# Nanobody design against a putative antibiotic synthesis protein from Sodalis praecaptivus

Target sequence: MTADYIRKLIYKIACDTTGEAVEMINASGRLTIPARDAIEFMVRLEALLDCSLGWTRYQPLTISVDELTDIVHRAYHARASAGKAFFSYHP

Starting nanobody, numbered sequentially along the chain: QVQLQESGGGSVQPGGSLTLSCAASGYTLNVLMRGWFRQAPGKENEGVAAIEIFGGETTYADSVKGRFTISRDNAKDTVYLRMNSLKPEDTAIYYCASLVYNRRTGEDYMYWGQGTQVTVSS

Co-folded model of the target and the binder:
Amino acid sequence: MTADYIRKLIYKIACDTTGEAVEMINASGRLTIPARDAIEFMVRLEALLDCSLGWTRYQPLTISVDELTDIVHRAYHARASAGKAFFSYHP
Amino acid sequence: QVQLQESGGGSVQPGGSLTLSCAASGYTLNVLMRGWFRQAPGKENEGVAAIEIFGGETTYADSVKGRFTISRDNAKDTVYLRMNSLKPEDTAIYYCASLVYNRRTGEDYMYWGQGTQVTVSS
Repeated sequence: MTADYIRKLIYKIACDTTGEAVEMINASGRLTIPARDAIEFMVRLEALLDCSLGWTRYQPLTISVDELTDIVHRAYHARASAGKAFFSYHP
Repeated sequence: QVQLQESGGGSVQPGGSLTLSCAASGYTLNVLMRGWFRQAPGKENEGVAAIEIFGGETTYADSVKGRFTISRDNAKDTVYLRMNSLKPEDTAIYYCASLVYNRRTGEDYMYWGQGTQVTVSS
């Protein structure tokens, strides 16, 4: 799962759920997804990645494509070692 | 940034049960792991249970395996720790924690709740 693949999925789903042209999202580099569409966007993204991102609130999603891509990419690749690393943290 | 609030602590007799809750608010998209730590008087902080958000994998300390269960409710941004067969040794302040990816630094940071007291005594 590469960052480029995740980025392409984000663009495709954003266009499909909002009706916004991909060229407009490309020009701004940002997602501005109203609350009514944000849950559907996240559900579709999670389904294609076979994961959970924990987004279930009725609220708008305003984030750069690169930031969301990096968050998803980090979460996807952290899976194997996360449990041991978690218990190593101390206050 | 994520903010955490624990609830559900209290006093029970040995063999009893409690369920702790940890509600998250604020920005939560960059949370990698959520879980529970505890600190008993005079002892070091220890990890109890953790859940990996992306894939749902769980991890437990050996001392609680088979007795404690971590679960989540994504609709409420809440994780739970169901504690069964409680022993006096489980007496501690329980802290919920979230491991958060900081894209700017490329590092992971742990955010902590305030803690909730669990007391197991006769």

All structures here, and every verdict on whether binding rises or falls, come from computation and have not been checked by experiment.

## The CDR loops and the target's helical face

What does Leu29Ala/Glu52Asp do to the starting nanobody, our first baseline? In CDR1, Leu29 rests against target Met42 and Trp55; in CDR2, Glu52 lies against target Arg79 and Ala82.

Result: The variant is predicted to diminish binding and is dropped. It has no reliable modelled position on the target. Both side chains become shorter and may no longer reach their partners, but either mutation could be responsible.

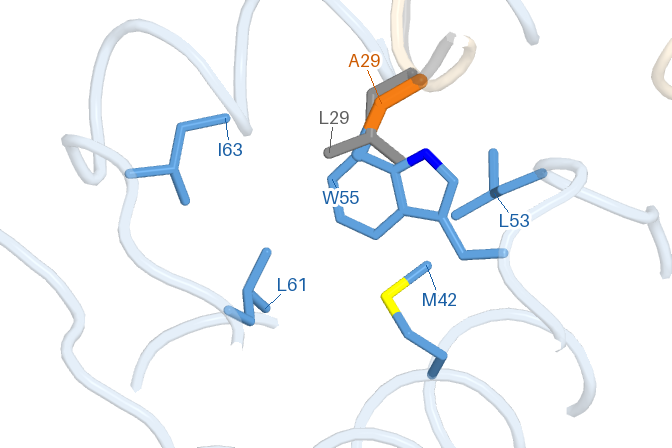
Leu29Ala near target Met42 and Trp55, with the old side chain in gray, the new one in orange and target residues in blue. Only one of the repeated predictions is pictured each time, with dashes for its possible hydrogen bonds; some don't hold up in repeat predictions, and the text doesn't count them.

How does Met33Ser fare? This CDR1 methionine touches Ala82 and Phe86 on a target helix.

Result: Predicted binding is about the same, so the baseline stays. Ser33 gives up Phe86 but still touches Ala82 and hydrogen bonds to its backbone. Elsewhere, binder Ala97 meets target Phe86 and binder Leu99 meets target Ala85, while binder Leu29 loses target Met42. Gains and losses may cancel, and the long methionine appears dispensable.

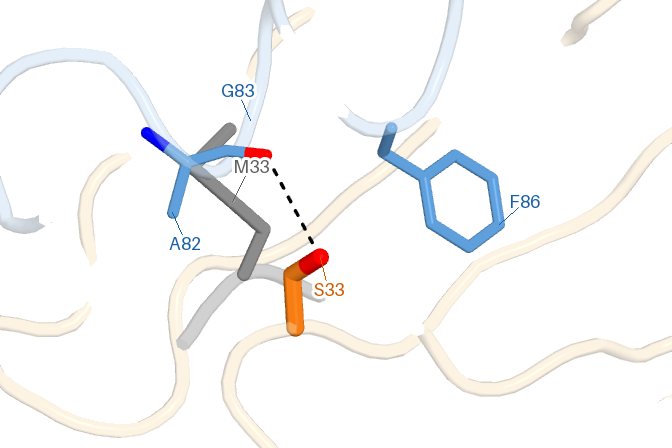
Met33Ser beside target Ala82, Gly83 and Phe86.

What happens with Met110Phe? The CDR3 methionine lies against the rings of target Phe86 and Tyr89.

Result: The calculation shows no real preference, and Met110 is kept. Phe110 touches the same rings, suggesting that either hydrophobic side chain can cover them. Small shifts elsewhere, including lost backbone hydrogen bonds to target Ser52 and Thr56, leave the balance unchanged.

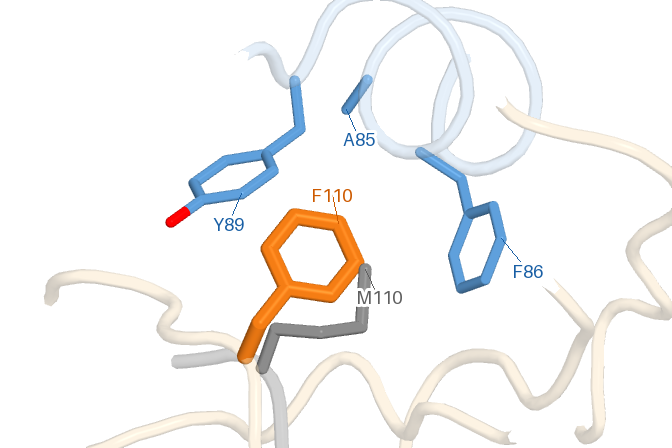
Met110Phe with target Ala85, Phe86 and Tyr89.

What is the effect of Tyr27Trp/Gly35Leu in CDR1? Tyr27 only brushes target Ile63, Glu67 and Ile71, and Gly35 just grazes target Phe86.

Result: This pair is strongly disfavored by the calculation and is discarded. No dependable binding geometry emerges. Both mutations add bulk, and light contact need not mean spare room, so crowding at either site is a possible cause.

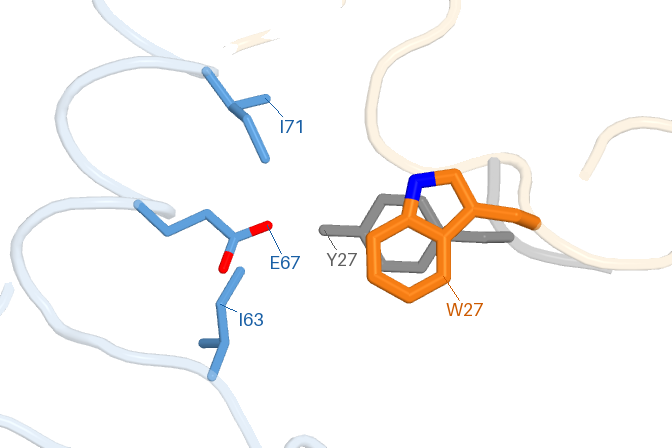
Tyr27Trp near target Ile63, Glu67 and Ile71.

How does the interface respond to Thr59Glu? This CDR2 threonine sits against target Gly83 and Phe87.

Result: Binding is predicted to stay level, and the mutation is not adopted. Glu59 keeps both contacts and adds a salt bridge to target Lys84. A charge pair near solvent often only repays the cost of shedding water, which may be the case here.

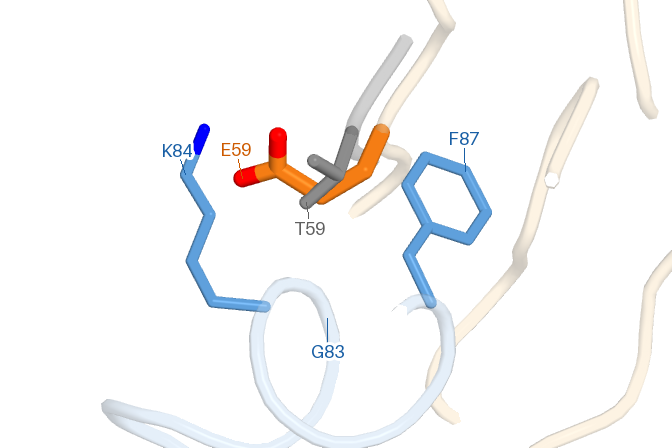
Thr59Glu with target Gly83, Lys84 and Phe87.

What follows from Gly35Ser/Tyr101Arg? Gly35 is the CDR1 residue grazing target Phe86, while Tyr101 in CDR3 leans on target Arg74.

Result: The calculation predicts sharply diminished binding, so the baseline stands. The complex cannot be modelled with confidence. Arg101 would put a positive charge beside the target's arginine, and Ser35 adds a side chain where there was none. Their separate effects are unknown.

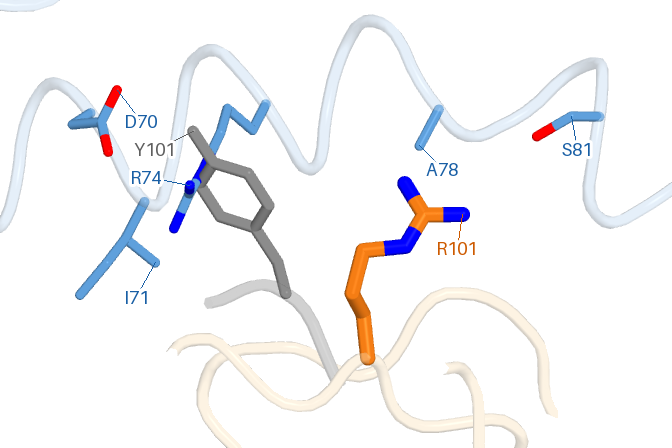
Tyr101Arg near target Asp70, Ile71 and Arg74.

How does Leu29Asn/Arg34Ile compare? Both lie in CDR1, where Leu29 contacts target Met42 and Trp55 and Arg34 has only marginal contact with target Phe86.

Result: The variant is disfavored by the calculation and set aside, with its placement uncertain. Polar asparagine seems a poor partner for methionine and tryptophan. Like the alanine variant, this suggests that position 29 needs a sizeable hydrophobic group, although a second mutation clouds both comparisons.

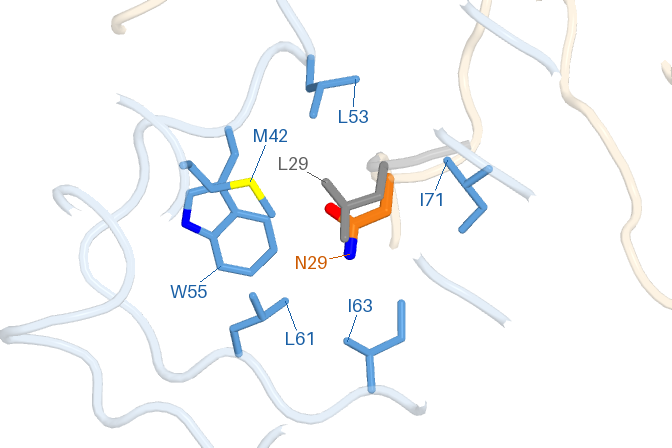
Leu29Asn, laid onto the earlier design's pose, near target Met42, Leu53 and Trp55.

## CDR2 at the target's Ser52 loop, and CDR3 around its Arg74

What does Glu52Gln/Phe54Lys change? Glu52 touches target Arg79 and Ala82. Phe54, also in CDR2, nestles among target Cys51, Leu53, Ala75, Tyr76 and Arg79, and its backbone hydrogen bonds to that of target Ser52.

Result: Predicted binding hardly moves, and neither mutation is kept. Gln52 hydrogen bonds to the backbone of target Arg79. Lys54 retains target Cys51, Ala75 and Tyr76, probably through its hydrocarbon stem, but loses the other contacts. Unless Gln52 is compensating, the phenyl ring matters less than its contacts imply.

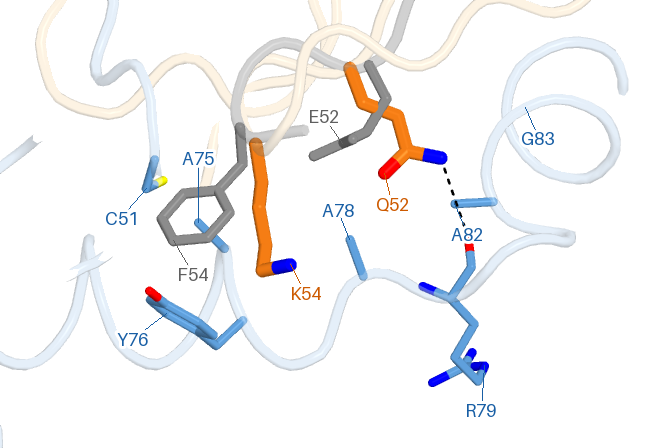
Glu52Gln/Phe54Lys with target Cys51, Ala75, Tyr76 and Arg79.

What comes of Leu99Trp/Asp108Leu in CDR3? Leu99 meets target Phe86 and Tyr89, and Asp108 forms a salt bridge with target Arg74.

Result: These mutations are predicted to diminish binding and are left behind. The model finds no convincing arrangement for the complex. Leucine cannot balance the arginine's charge, and tryptophan may be too large beside the target's rings; either could explain the decline.

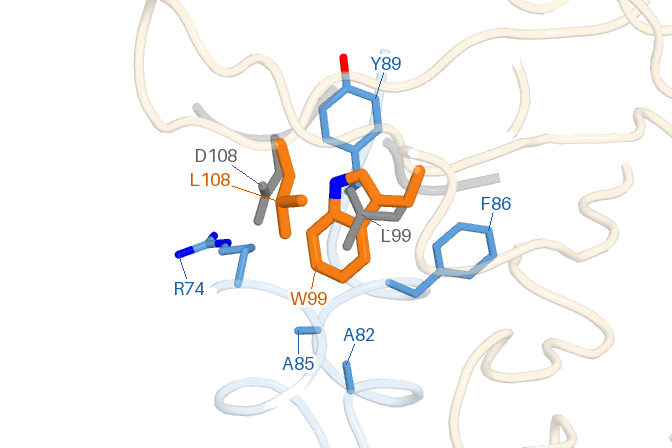
Leu99Trp/Asp108Leu near target Arg74, Phe86 and Tyr89.

What does Tyr101Lys do on its own? The CDR3 tyrosine rests against target Arg74.

Result: The calculation disfavors it, so Tyr101 stays. The variant has no trustworthy docked position, but this time a single mutation is responsible. An aromatic ring can associate favorably with arginine, whereas lysine would repel it. That interpretation also fits the earlier variant containing Arg101.

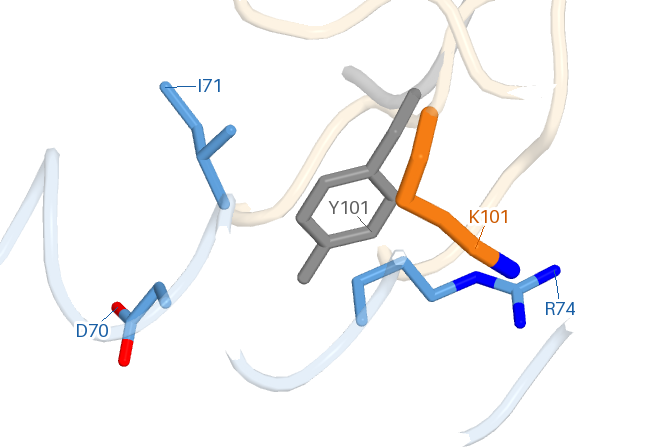
Tyr101Lys, laid onto the earlier design's pose, beside target Asp70, Ile71 and Arg74.

How does Phe54Asp/Arg103Ser turn out? Phe54 sits between the target's Ser52 loop and the helix bearing Ala75. Arg103, in CDR3, lies along target Asp66, Glu67 and Asp70, forming a salt bridge with the last.

Result: Diminished binding is predicted, and the variant is not retained. Its contacts cannot be assigned reliably. Serine removes a positive charge from an acidic patch, while aspartate brings a short, charged group into largely nonpolar surroundings. Either may be costly.

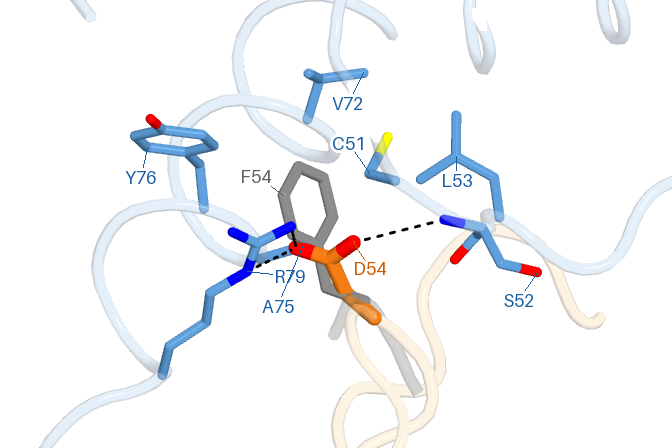
Phe54Asp among target Cys51, Leu53, Ala75 and Arg79.

What about Tyr27Phe/Phe54Tyr? Tyr27 lightly touches target Ile63, Glu67 and Ile71, and Phe54 contacts target residues including Cys51, Leu53 and Tyr76.

Result: The pair is disfavored by the calculation, which yields no clear binding mode, and the baseline holds. Only hydroxyl groups change. Removing one at position 27 may forfeit a polar interaction, or adding one at position 54 may crowd a tight site.

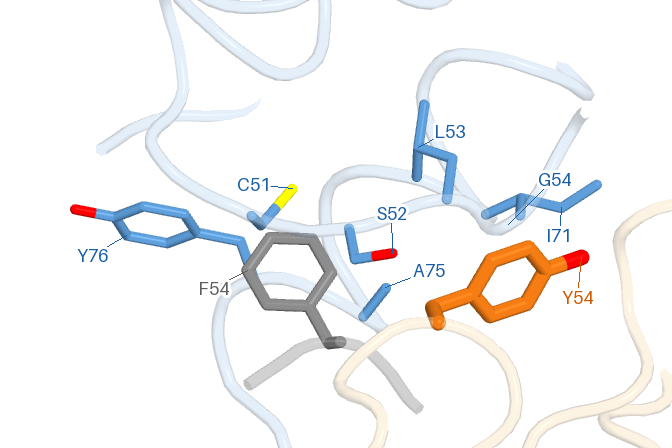
Phe54Tyr near target Cys51, Ser52, Leu53 and Tyr76.

What happens with Phe54Ala alone? The ring touches target Cys51, Leu53, Ala75, Tyr76 and Arg79, next to the backbone hydrogen bond with target Ser52.

Result: This mutation is predicted to boost binding, and the variant becomes the baseline. Ala54 keeps the backbone bond and touches only target Ala75 and Arg79. Lost contacts cannot themselves explain a gain; perhaps a methyl group lets the loops meet with less strain. That would fit the earlier variants if flexible lysine can bend aside, tyrosine remains bulky and aspartate pays for its charge, though none was tested alone.

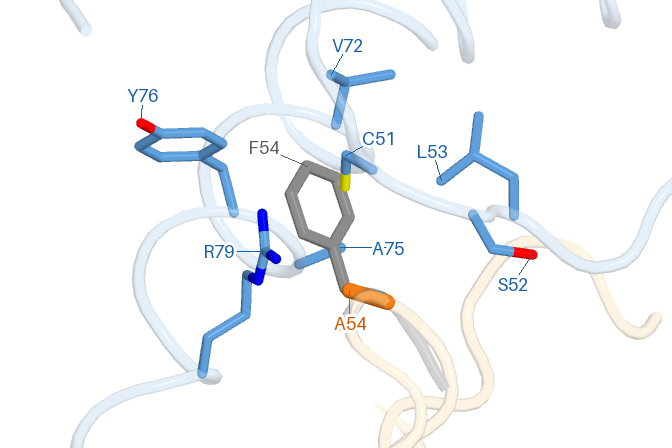
Phe54Ala with target Ser52, Ala75, Tyr76 and Arg79.

## CDR1 and CDR2 along the target's Ala82 and Phe86 helix

How does Leu32Val/Thr59Tyr affect the baseline carrying Ala54? Here Leu32 in CDR1 contacts target Arg74, Ala75 and Ala78, and Thr59 touches target Phe87.

Result: The calculation strongly disfavors the variant and cannot place it securely, so it is dropped. Valine may fall short of the surface that leucine covers. Alternatively, a rigid tyrosine ring may not fit where threonine and, earlier, flexible glutamate did.

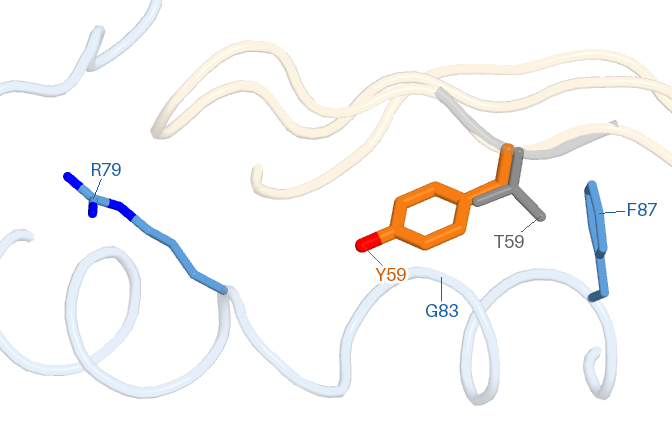
Thr59Tyr near target Arg79, Gly83 and Phe87.

What is the outcome of Glu57Asp? This CDR2 glutamate makes no persistent contact with the target.

Result: Predicted binding is essentially unchanged, and Glu57 remains. Aspartate also makes no lasting contact. Shortening a side chain while keeping its charge probably matters little when it has no partner across the interface.

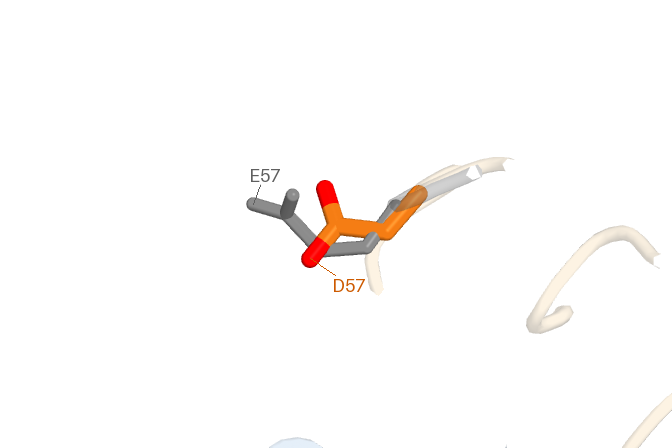
Glu57Asp, with no target residue close enough to be drawn.

What does Ala50Phe do? This CDR2 alanine sits against target Phe86 and Phe87.

Result: The mutation is predicted to diminish binding greatly, so Ala50 is kept. No credible bound arrangement is found. The target's rings already reach the small methyl group, and another ring probably has nowhere to go. Matching hydrophobic character is of little use without space.

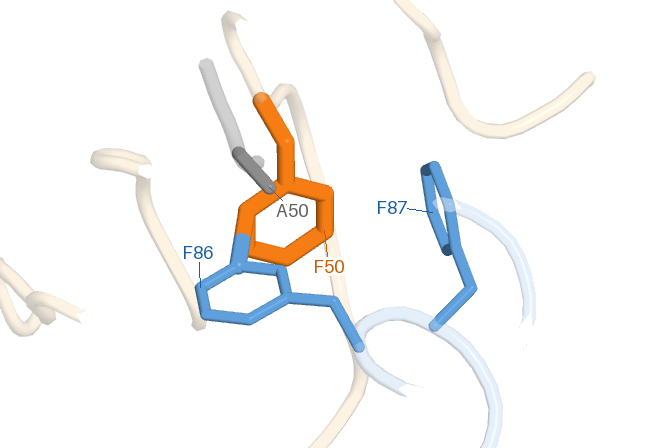
Ala50Phe beside target Phe86 and Phe87.

How does Tyr27Arg/Met33Gly fare in CDR1? In the current baseline, Tyr27 hydrogen bonds to target Glu67, and Met33 touches target Ala82 and Phe86.

Result: It is disfavored by the calculation and not carried forward. The modelled complex is too uncertain to show new contacts. Arginine may fail to reproduce the tyrosine's fit, or glycine may remove too much packing and loosen the backbone.

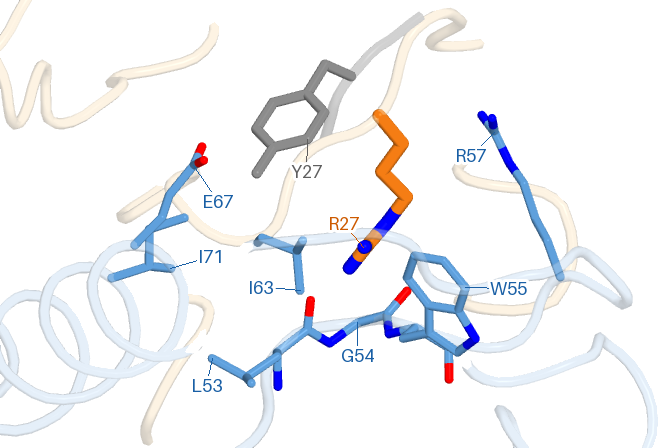
Tyr27Arg, laid onto the earlier design's pose, near target Ile63, Glu67 and Ile71.

What results from Met33Ala/Arg34Tyr? Met33 contacts target Ala82 and Phe86, while its neighbor Arg34 only skims Phe86.

Result: A large boost in binding is predicted, and this variant becomes the baseline. Ala33 touches only target Ala82, and Tyr34 still just skims target Phe86. Farther away, binder Leu29 gains target Ile71, binder Ile53 gains target Leu53, and binder Arg72 hydrogen bonds to the backbone of target Gly54. Some contacts disappear, including binder Phe37 with target Phe87 and binder Ala54 with target Ala75.

The nanobody seems to settle differently, perhaps because Ala33 makes room or Tyr34 alters the support for its loops. Since serine at position 33 made no difference earlier, small size alone is an incomplete explanation, and neither mutation can take sole credit.

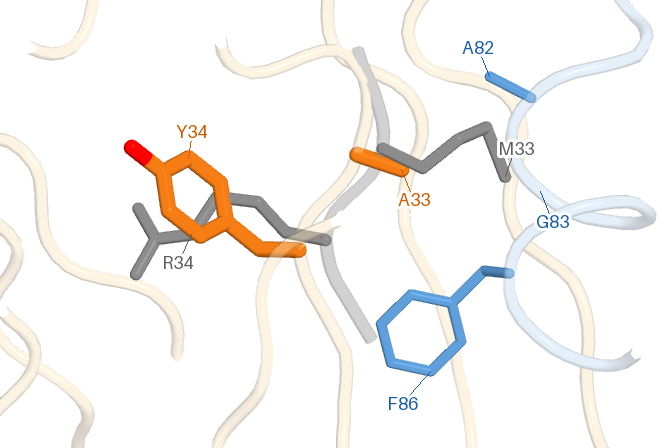
Met33Ala/Arg34Tyr with target Ala82, Gly83 and Phe86.

What does Ala33Phe do with Tyr34 and Ala54 in place? The alanine's contact is with target Ala82.

Result: The calculation strongly disfavors the mutation, and Ala33 stays. Phe33 reaches target Ala82, Gly83 and Phe86, while binder Ala54 regains target Ala75 and binder Thr59 regains target Gly83. These added contacts do not explain the decline. A rigid ring may force an awkward fit against the helix, which flexible methionine and the small side chains could avoid.

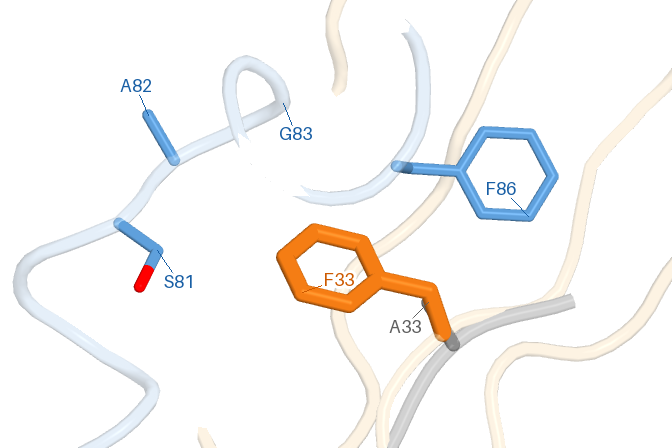
Ala33Phe beside target Ser81, Ala82, Gly83 and Phe86.

## The resulting nanobody and what the target favors

The best design carries Met33Ala/Arg34Tyr/Phe54Ala. It is predicted to bind far better than the starting nanobody, and its modelled interface is moderately confident.

Final sequence: QVQLQESGGGSVQPGGSLTLSCAASGYTLNVLAYGWFRQAPGKENEGVAAIEIAGGETTYADSVKGRFTISRDNAKDTVYLRMNSLKPEDTAIYYCASLVYNRRTGEDYMYWGQGTQVTVSS

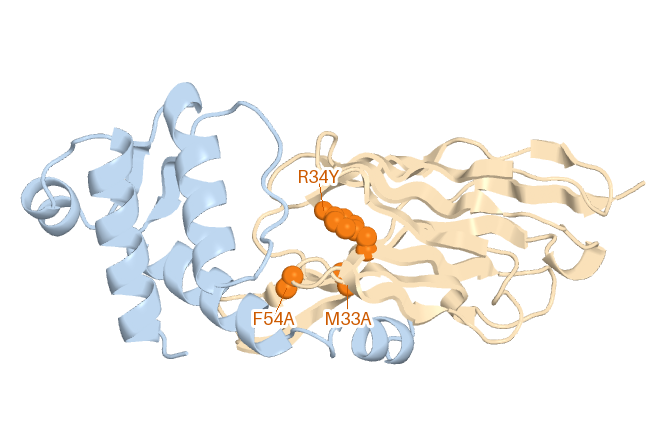
The whole final complex, with the target pale blue, the binder pale orange and side chains that differ from the start as orange spheres.

The predictions favor small side chains where the binder comes closest to the target: Ala50 against target Phe86 and Phe87, Ala54 beside the target's Ser52 backbone, and Ala33, together with Tyr34, near target Ala82. Binder Phe37 and Met110 add hydrophobic cover for target Phe86, and phenylalanine serves about equally at position 110. Binder Leu29 covers target Met42, Trp55 and Ile71, while binder Leu32 lies along the Ala75 helix. Keeping these leucines and binder Gly35 looks prudent, although each was changed only in combination.

Charged target residues have complementary partners in the model. Target Arg74 meets binder Tyr101 and Asp108, target Asp70 pairs with binder Arg103, and target Glu67 hydrogen bonds to binder Tyr27. Framework Asp77, never varied, pairs with target Arg57.

The clearest things to avoid, according to the predictions, are a phenyl ring at binder position 33 or 50 and a positive charge at 101. Extra contacts and an extra salt bridge do not by themselves boost predicted binding; this target appears to favor a close, uncrowded fit with its charges matched.